# Substitutions in a minibinder against a Bacillales Toll/interleukin-1 receptor domain-containing protein

The target is a Toll/interleukin-1 receptor domain-containing protein from Bacillales.

Target sequence: MTRVFISHKSEDAQKAYWVGQQFQRQGVSYYLDVLDDNLFGSGEILTNHLRNKLNECTHLLAIITNNTKISWWVPFEIGLATEREYPISSYVSYWDKQRLPDYLWKWPVLESDQDLNNYIMLLKRDRTTLLNEEINKSIYTAKPKNYAEAFQKRMKILTGQLR

Starting minibinder sequence: SRRWRERVRILMRDYYRAPPEDKPGIIIMFLGEAAALDSPAVQRAIEALPASGYSLEAYRALVDVLARVDPELAAFLRANEDSFRALKQ

Here is the predicted structure of the unmutated complex.
Amino acid sequence: MTRVFISHKSEDAQKAYWVGQQFQRQGVSYYLDVLDDNLFGSGEILTNHLRNKLNECTHLLAIITNNTKISWWVPFEIGLATEREYPISSYVSYWDKQRLPDYLWKWPVLESDQDLNNYIMLLKRDRTTLLNEEINKSIYTAKPKNYAEAFQKRMKILTGQLR
Amino acid sequence: SRRWRERVRILMRDYYRAPPEDKPGIIIMFLGEAAALDSPAVQRAIEALPASGYSLEAYRALVDVLARVDPELAAFLRANEDSFRALKQ
């Protein structure tokens, strides 16, 4: 069952709620996770919490704004979650100060409402059908090895990161 | 696991190729990889970082704990502590 782990800073709660409403409107299950330095002061609760919630989800979406100082929390969650081999993406809103770090471009970067809408529609696609389509399309590029790679490749094409 | 090791070594390669301004974030990604290890001692040491205000002393303590679990990653993190120090800048 598809369920998206949505990561955000407490300062971005209104944006995260709006994103969740878009998911709810399309019947896509999600979990909103607030990362804040105050939460990290309670010892091992953070890692157990994140691991338990990531085990209940199938996709990671990190919300990135000027509030996030994202070079800290997005990479931490990505590092923690990678054993699960599910798709990773970021949604960038109100990032107008500096260029995004290069490492974020390893995964799809959603920058518009249209990108978010395409992401939600792709979440609703049958996983086996999507994987087979992306394998069959991969004439001049590496074939995806699993659903996560197929999903990320399709999203990169839709966002214009990949031809 | 073998897949975890492969990811860590690929991430090390990515780290050395990365521009300097991206290196602090990649160090934090390594802390996330370390948190995925089944080691309560490592997990507790990682979670002590926020409580210390992300002090270099807490980072070094984490690296020492990690060395008992995964010496390769610990040696890498020890060698690259300047990138962690830069995170607070």

All structures and changes in binding are computed predictions, and none is confirmed by measurement.

## Leu31 to Tyr

The starting design serves as the first parent sequence. Its Leu31, in helix 2, rests against target Phe76. Following substitution with Tyr, the complex is predicted to be far less stable. The variant has no reliably modelled binding position, so its contacts are unknown. A rigid ring with a polar hydroxyl may fit poorly where leucine meets the target's aromatic surface.

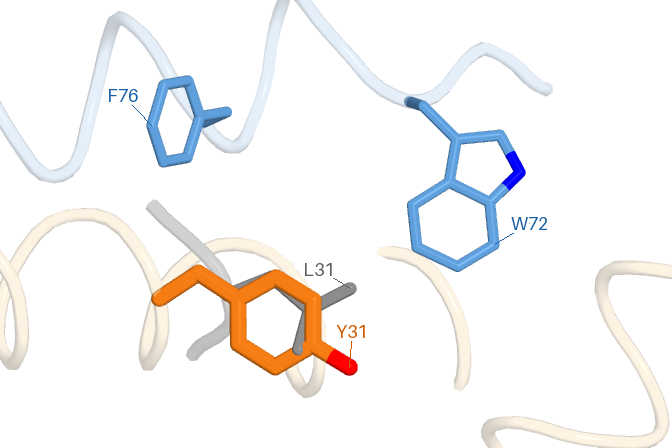
Binder Leu31 to Tyr, with the old side chain in gray, the new one in orange, and target Trp72 and Phe76 in blue. The close-ups each come from a single predicted structure, whose polar contacts are dashed; the discussion ignores those that don't recur across predictions.

## Asp22 to Lys

Binder Asp22, in helix 2, forms a salt bridge with target Arg99 and touches target Pro101 and Tyr103. It also hydrogen-bonds to the backbone of target Asp102, despite their like charges. When Lys replaces it, contact with the target is expected to weaken greatly. No dependable arrangement of the complex emerges. Lysine cannot reproduce the interactions of a short carboxylate, and its positive charge may also repel target Arg99.

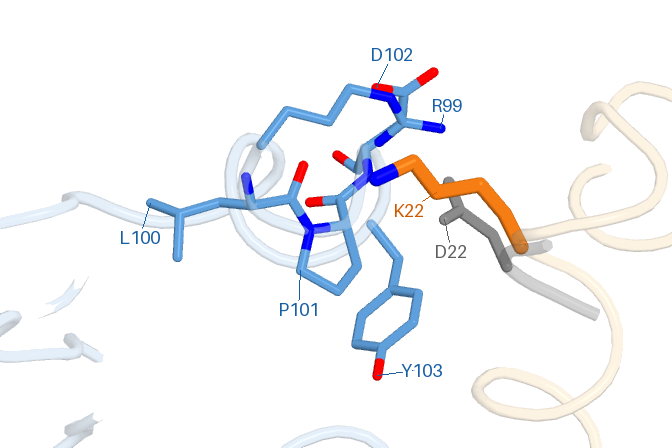
Binder Asp22 to Lys, overlaid on the parent's pose beside target Arg99, Pro101, Asp102 and Tyr103.

## Pro19 to Gln and Gly32 to Leu

Binder Pro19 lies in a loop and only grazes target Arg99 and Asp102, while binder Gly32, in helix 2, shares a backbone hydrogen bond with target Leu80. The paired substitutions sharply reduce predicted affinity, leaving the binder's placement uncertain. Glycine lets two backbones approach closely, and leucine could wedge them apart, although the effects of the two substitutions cannot be separated.

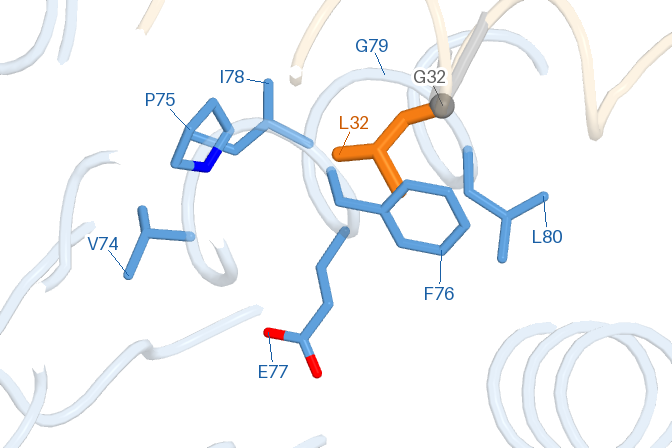
Binder Gly32 to Leu, overlaid on the parent's pose beside target Val74 through Leu80.

## Asp22 to Thr

This variant places Thr at binder Asp22, the partner of target Arg99 and the target Asp102 backbone. Due to this substitution, the modelled interaction is severely undermined, and no new contacts can be assigned. Because a small neutral residue fares badly too, the earlier loss with lysine probably reflects removal of the aspartate as well as any effect of reversed charge.

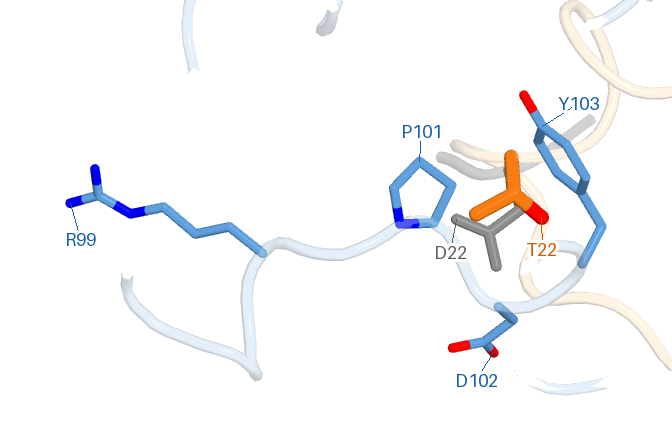
Binder Asp22 to Thr, with target Arg99, Pro101, Asp102 and Tyr103.

## Gly25 to Asn

Binder Gly25, in helix 2, makes only marginal contact with target Ser71, Pro75 and Tyr103. Following substitution with Asn, the complex is predicted to be more stable, and this variant becomes the parent sequence.

Asn25 settles against target Pro75 and Tyr103, plausibly filling space that glycine leaves empty. Elsewhere, binder Glu33 gains packing against target Thr82, and binder Tyr54 against target Phe40. Binder Arg7 loses its hydrogen bond to target Thr82, and binder Glu21 and Asp22 lose their salt bridges to target Arg99, which therefore appear dispensable.

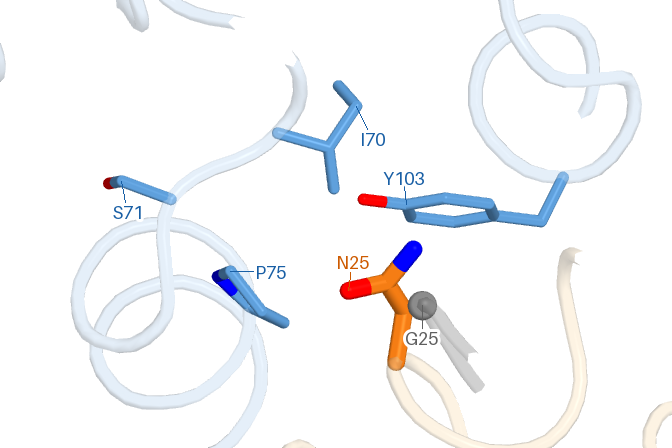
Binder Gly25 to Asn, with target Ile70, Ser71, Pro75 and Tyr103.

## Asp22 to Met and Asn25 to Glu

Binder Asp22 still bonds to the target Asp102 backbone and touches target Tyr103, while binder Asn25 meets target Pro75 and Tyr103. When Met and Glu replace them, respectively, predicted contact with the target weakens drastically. The binder cannot be placed with confidence. Losing the hydrogen bond or pressing a charge against the two target rings could each be responsible.

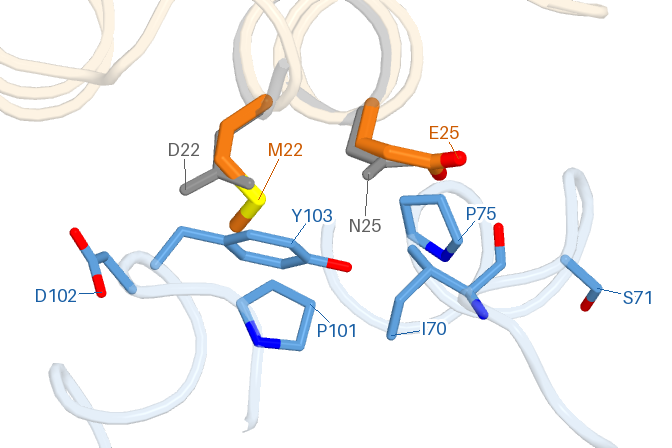
Binder Asp22 to Met and Asn25 to Glu, overlaid on the parent's pose near target Pro75, Pro101, Asp102 and Tyr103.

## Ala36 to Lys

Binder Ala36, in helix 2, sits against target Glu83. The Lys substitution greatly reduces predicted affinity. Lys36 nevertheless hydrogen-bonds to target Thr82 and the backbones of target Gly79 and Leu80, and lies along target Leu80 and Glu83. Nearby, binder Glu33 exchanges its packing against target Gly79 and Thr82 for a hydrogen bond to the latter. These contacts do not readily explain so large a loss, but burying the lysine's charge may cost more than the new bonds repay.

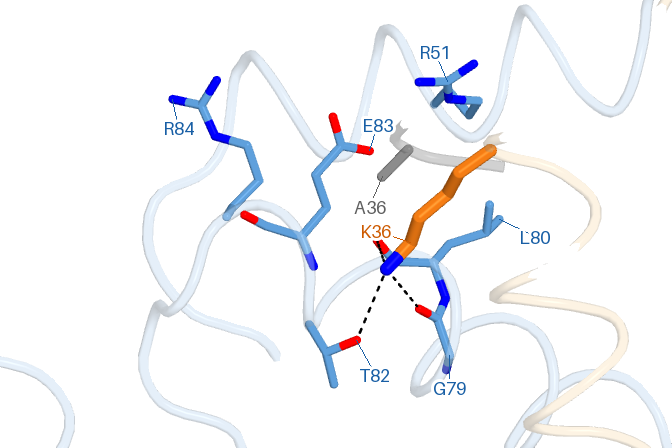
Binder Ala36 to Lys, near target Gly79, Leu80, Thr82 and Glu83.

## Ile28 to Leu and Tyr54 to Leu

Binder Ile28, in helix 2, contacts target Trp72, Pro75 and Phe76, and binder Tyr54, in a loop, contacts target Phe40 and Trp72. With Leu at both positions, the computed interaction is essentially undisturbed, and the parent sequence is retained. Leu28 gives up target Phe76 and Leu54 gives up target Phe40, but both keep target Trp72. New contacts from binder Ala35 to target Arg51 and from binder Pro50 to target Trp72 may offset any cost.

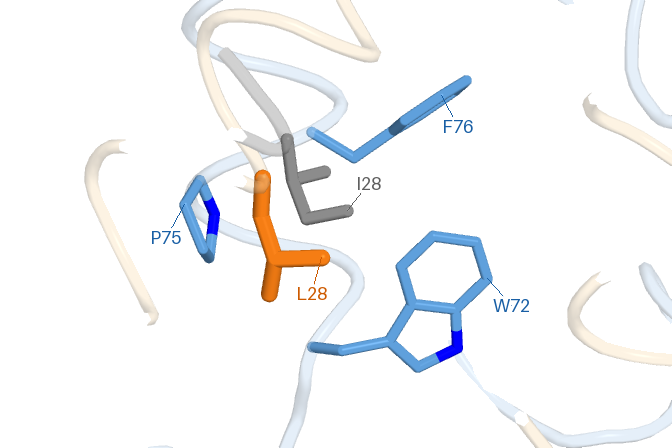
Binder Ile28 to Leu, with target Trp72, Pro75 and Phe76.

## Tyr54 to Leu

Here Leu replaces only binder Tyr54, which spans target Phe40 and Trp72. Following this substitution, the modelled complex is about equally stable, so the parent sequence stands. Leu54 again touches only target Trp72, suggesting that the tyrosine's hydroxyl and its reach to target Phe40 add little.

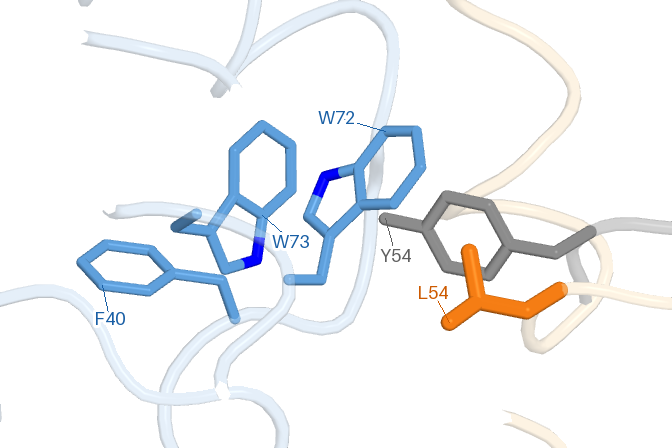
Binder Tyr54 to Leu, with target Phe40, Trp72 and Trp73.

## Asp22 to Asn and Ala51 to Leu

Binder Asp22 engages target Tyr103 and the target Asp102 backbone, whereas binder Ala51, in helix 3, scarcely reaches target Gly43. When Asn and Leu are introduced, respectively, contact with the target is expected to weaken severely. No trustworthy binding geometry results. Asparagine keeps aspartate's shape and removes the like charge beside target Asp102, but any benefit is apparently outweighed by loss of the carboxylate, the bulk of Leu51, or both.

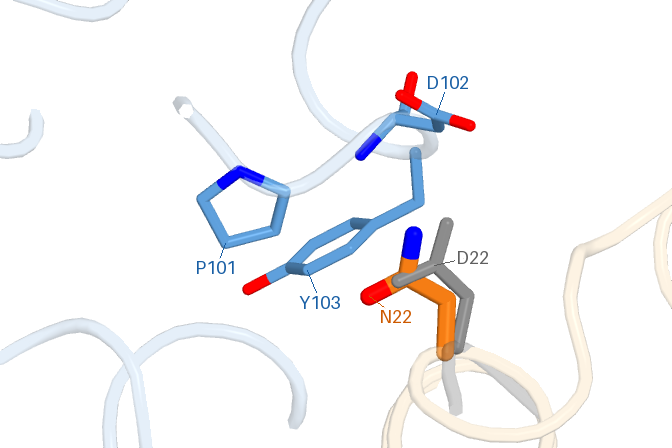
Binder Asp22 to Asn, with target Pro101, Asp102 and Tyr103.

## Pro50 to Arg

Binder Pro50, in helix 3, lies against target Gly43. The Arg substitution strongly reduces computed affinity, and the binding mode is unresolved. A target glycine allows a close approach, which probably leaves little room for a long, charged side chain.

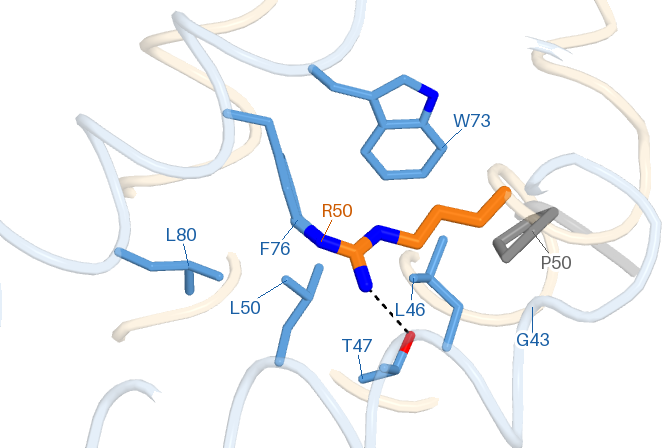
Binder Pro50 to Arg, near target Gly43, Leu46, Thr47, Trp73 and Phe76.

## Glu33 to Ile

Binder Glu33, in helix 2, touches target Gly79 and Thr82 without forming a salt bridge. Due to its replacement with Ile, the predicted interaction is reinforced, and the substitution joins Asn25 in the parent sequence.

Ile33 keeps the contact with target Gly79. In helix 1, binder Trp4 now meets target Thr82 and Glu83, and binder Arg7 hydrogen-bonds to the target Thr82 backbone. Binder Arg7 loses its packing against target Glu83, as does binder Met29 against target Tyr103 and Trp107. The likely advantage is that a nonpolar side chain is easier to bury than an unpaired carboxylate, especially near acidic target Glu83.

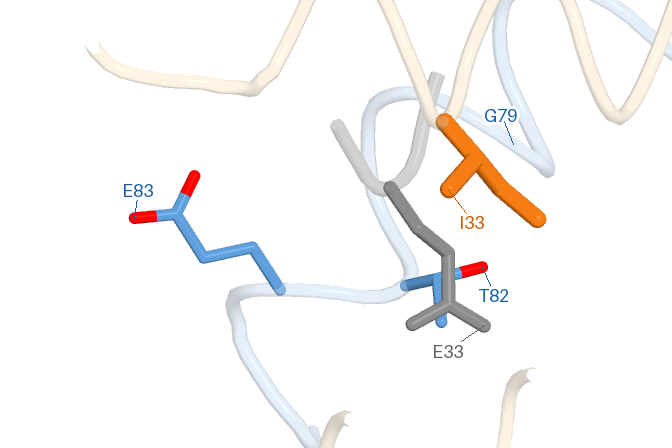
Binder Glu33 to Ile, with target Gly79, Thr82 and Glu83.

## Tyr54 to Met

In the new parent sequence, binder Tyr54 contacts only target Trp72. Following substitution with Met, the complex is predicted to be about as stable, and Tyr is kept. Met54 preserves that contact. As with leucine, a hydrophobic side chain without a ring seems sufficient.

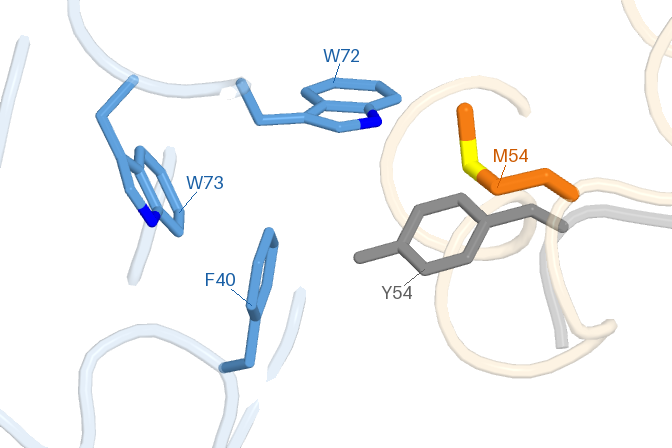
Binder Tyr54 to Met, with target Phe40, Trp72 and Trp73.

## Trp4 to Ala

Binder Trp4, in helix 1, lies across target Thr82 and Glu83. When Ala replaces it, contact with the target is expected to persist nearly unchanged, and the substitution is not carried forward. Ala4 still touches target Glu83, so the large indole ring appears to contribute little at this polar patch.

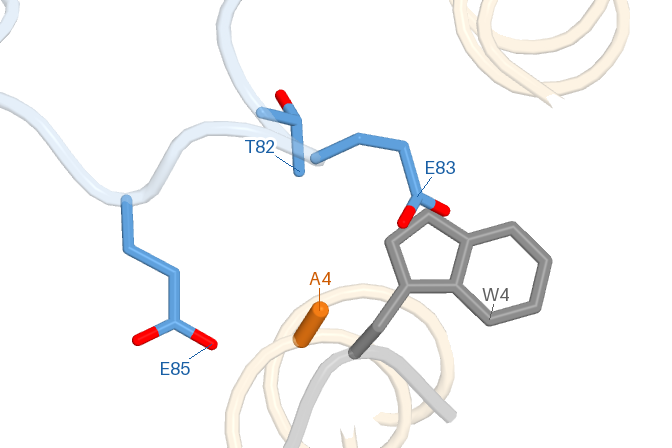
Binder Trp4 to Ala, with target Thr82, Glu83 and Glu85.

## Asp22 to Ala and Pro50 to Gln

Binder Asp22 now touches target Pro101 while bonding to the target Asp102 backbone, and binder Pro50 rests on target Phe40. The double substitution reduces predicted affinity. Ala22 only brushes target Asp102, and Gln50 makes glancing contact with target Phe40, Thr47, Trp73 and Phe76. Binder Glu47 also loses its hydrogen bonds and packing with target Thr47. Two separate regions thus seem to loosen, and neither substitution can be blamed alone.

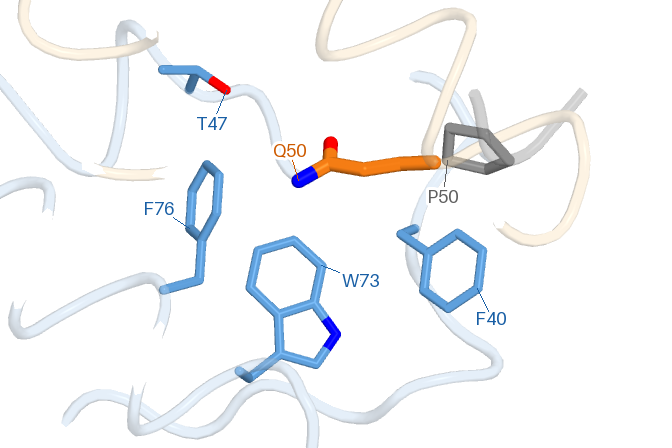
Binder Pro50 to Gln, with target Phe40, Thr47, Trp73 and Phe76.

## Trp4 to His and Ile46 to Leu

Binder Trp4 contacts target Thr82 and Glu83, and binder Ile46, in helix 3, contacts target Phe40 and Phe76. Due to their replacement with His and Leu, the modelled interaction is reinforced, and both enter the parent sequence.

His4 touches and hydrogen-bonds to target Glu83, whereas Leu46 has no persistent target contact. Binder Arg7 shifts its packing from target Glu85 to Glu83, gaining a salt bridge there, and binder Asp22 regains target Tyr103. Binder Leu11 loses contact with target Lys106, and binder Glu47 loses its bond to the target Thr47 backbone. Better polar pairing around target Glu83 may explain the gain, but neither substitution is tested alone.

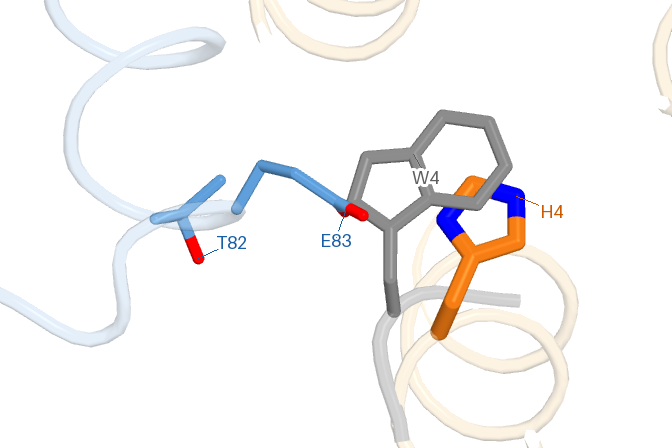
Binder Trp4 to His, with target Thr82 and Glu83.

## Ile28 to Met

Binder Ile28 sits among target Trp72, Pro75 and Phe76. Following substitution with Met, the computed complex is about equally stable, and Ile is retained. Met28 loses target Pro75 but keeps both aromatic partners, suggesting that this site accepts hydrophobic side chains of several shapes.

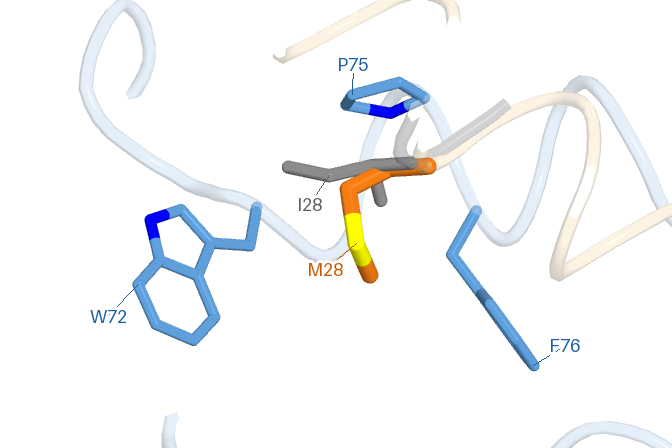
Binder Ile28 to Met, with target Trp72, Pro75 and Phe76.

## The resulting design

The best design overall combines Trp4 to His, Gly25 to Asn, Glu33 to Ile and Ile46 to Leu. It is predicted to bind far better than the starting design, with a confidently modelled interface.

Final sequence: SRRHRERVRILMRDYYRAPPEDKPNIIIMFLGIAAALDSPAVQRALEALPASGYSLEAYRALVDVLARVDPELAAFLRANEDSFRALKQ

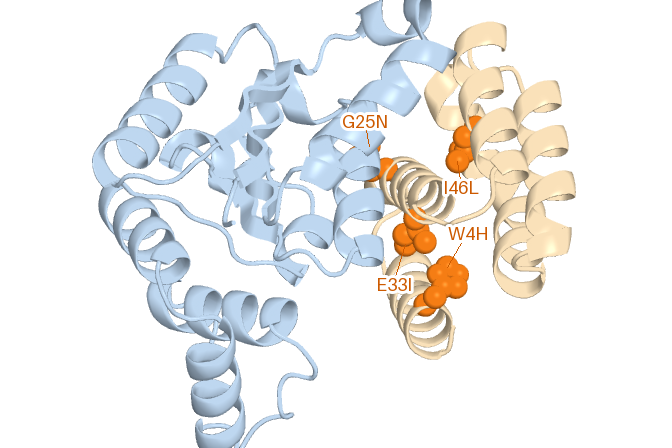
The final complex, with the target in pale blue, the binder in pale orange, and side chains that differ from the start as orange spheres.

## What the predictions favor

The predictions favor a largely hydrophobic face on binder helix 2. Binder Ile28, Leu31 and Ala35 cover the patch formed by target Trp72, Pro75 and Phe76, while binder Met29 reaches target Pro75, Ile78, Tyr103 and Trp107. On this helix, Asn is preferred to Gly at position 25, and Ile to Glu at position 33. Binder Asp22 is best kept for its bond to the target Asp102 backbone: every variant lacking it ranks lower, although only Lys and Thr are tested alone.

Helix 1 supplies complementary polar groups. Binder Arg3 and Arg7 pair with the acidic patch of target Glu83 and Glu85, binder Glu6 with target Lys145, and binder Asp14 with target Lys106. Binder His4 adds a hydrogen bond to target Glu83 and is favored in combination with binder Leu46.

Binder positions 28 and 54 tolerate Leu or Met without a clear gain. The predictions disfavor Tyr at binder position 31 and long, positively charged side chains at positions 36 and 50. On the less direct evidence of paired substitutions, they also favor keeping binder Gly32 and Ala51 small and avoiding Glu at binder position 25.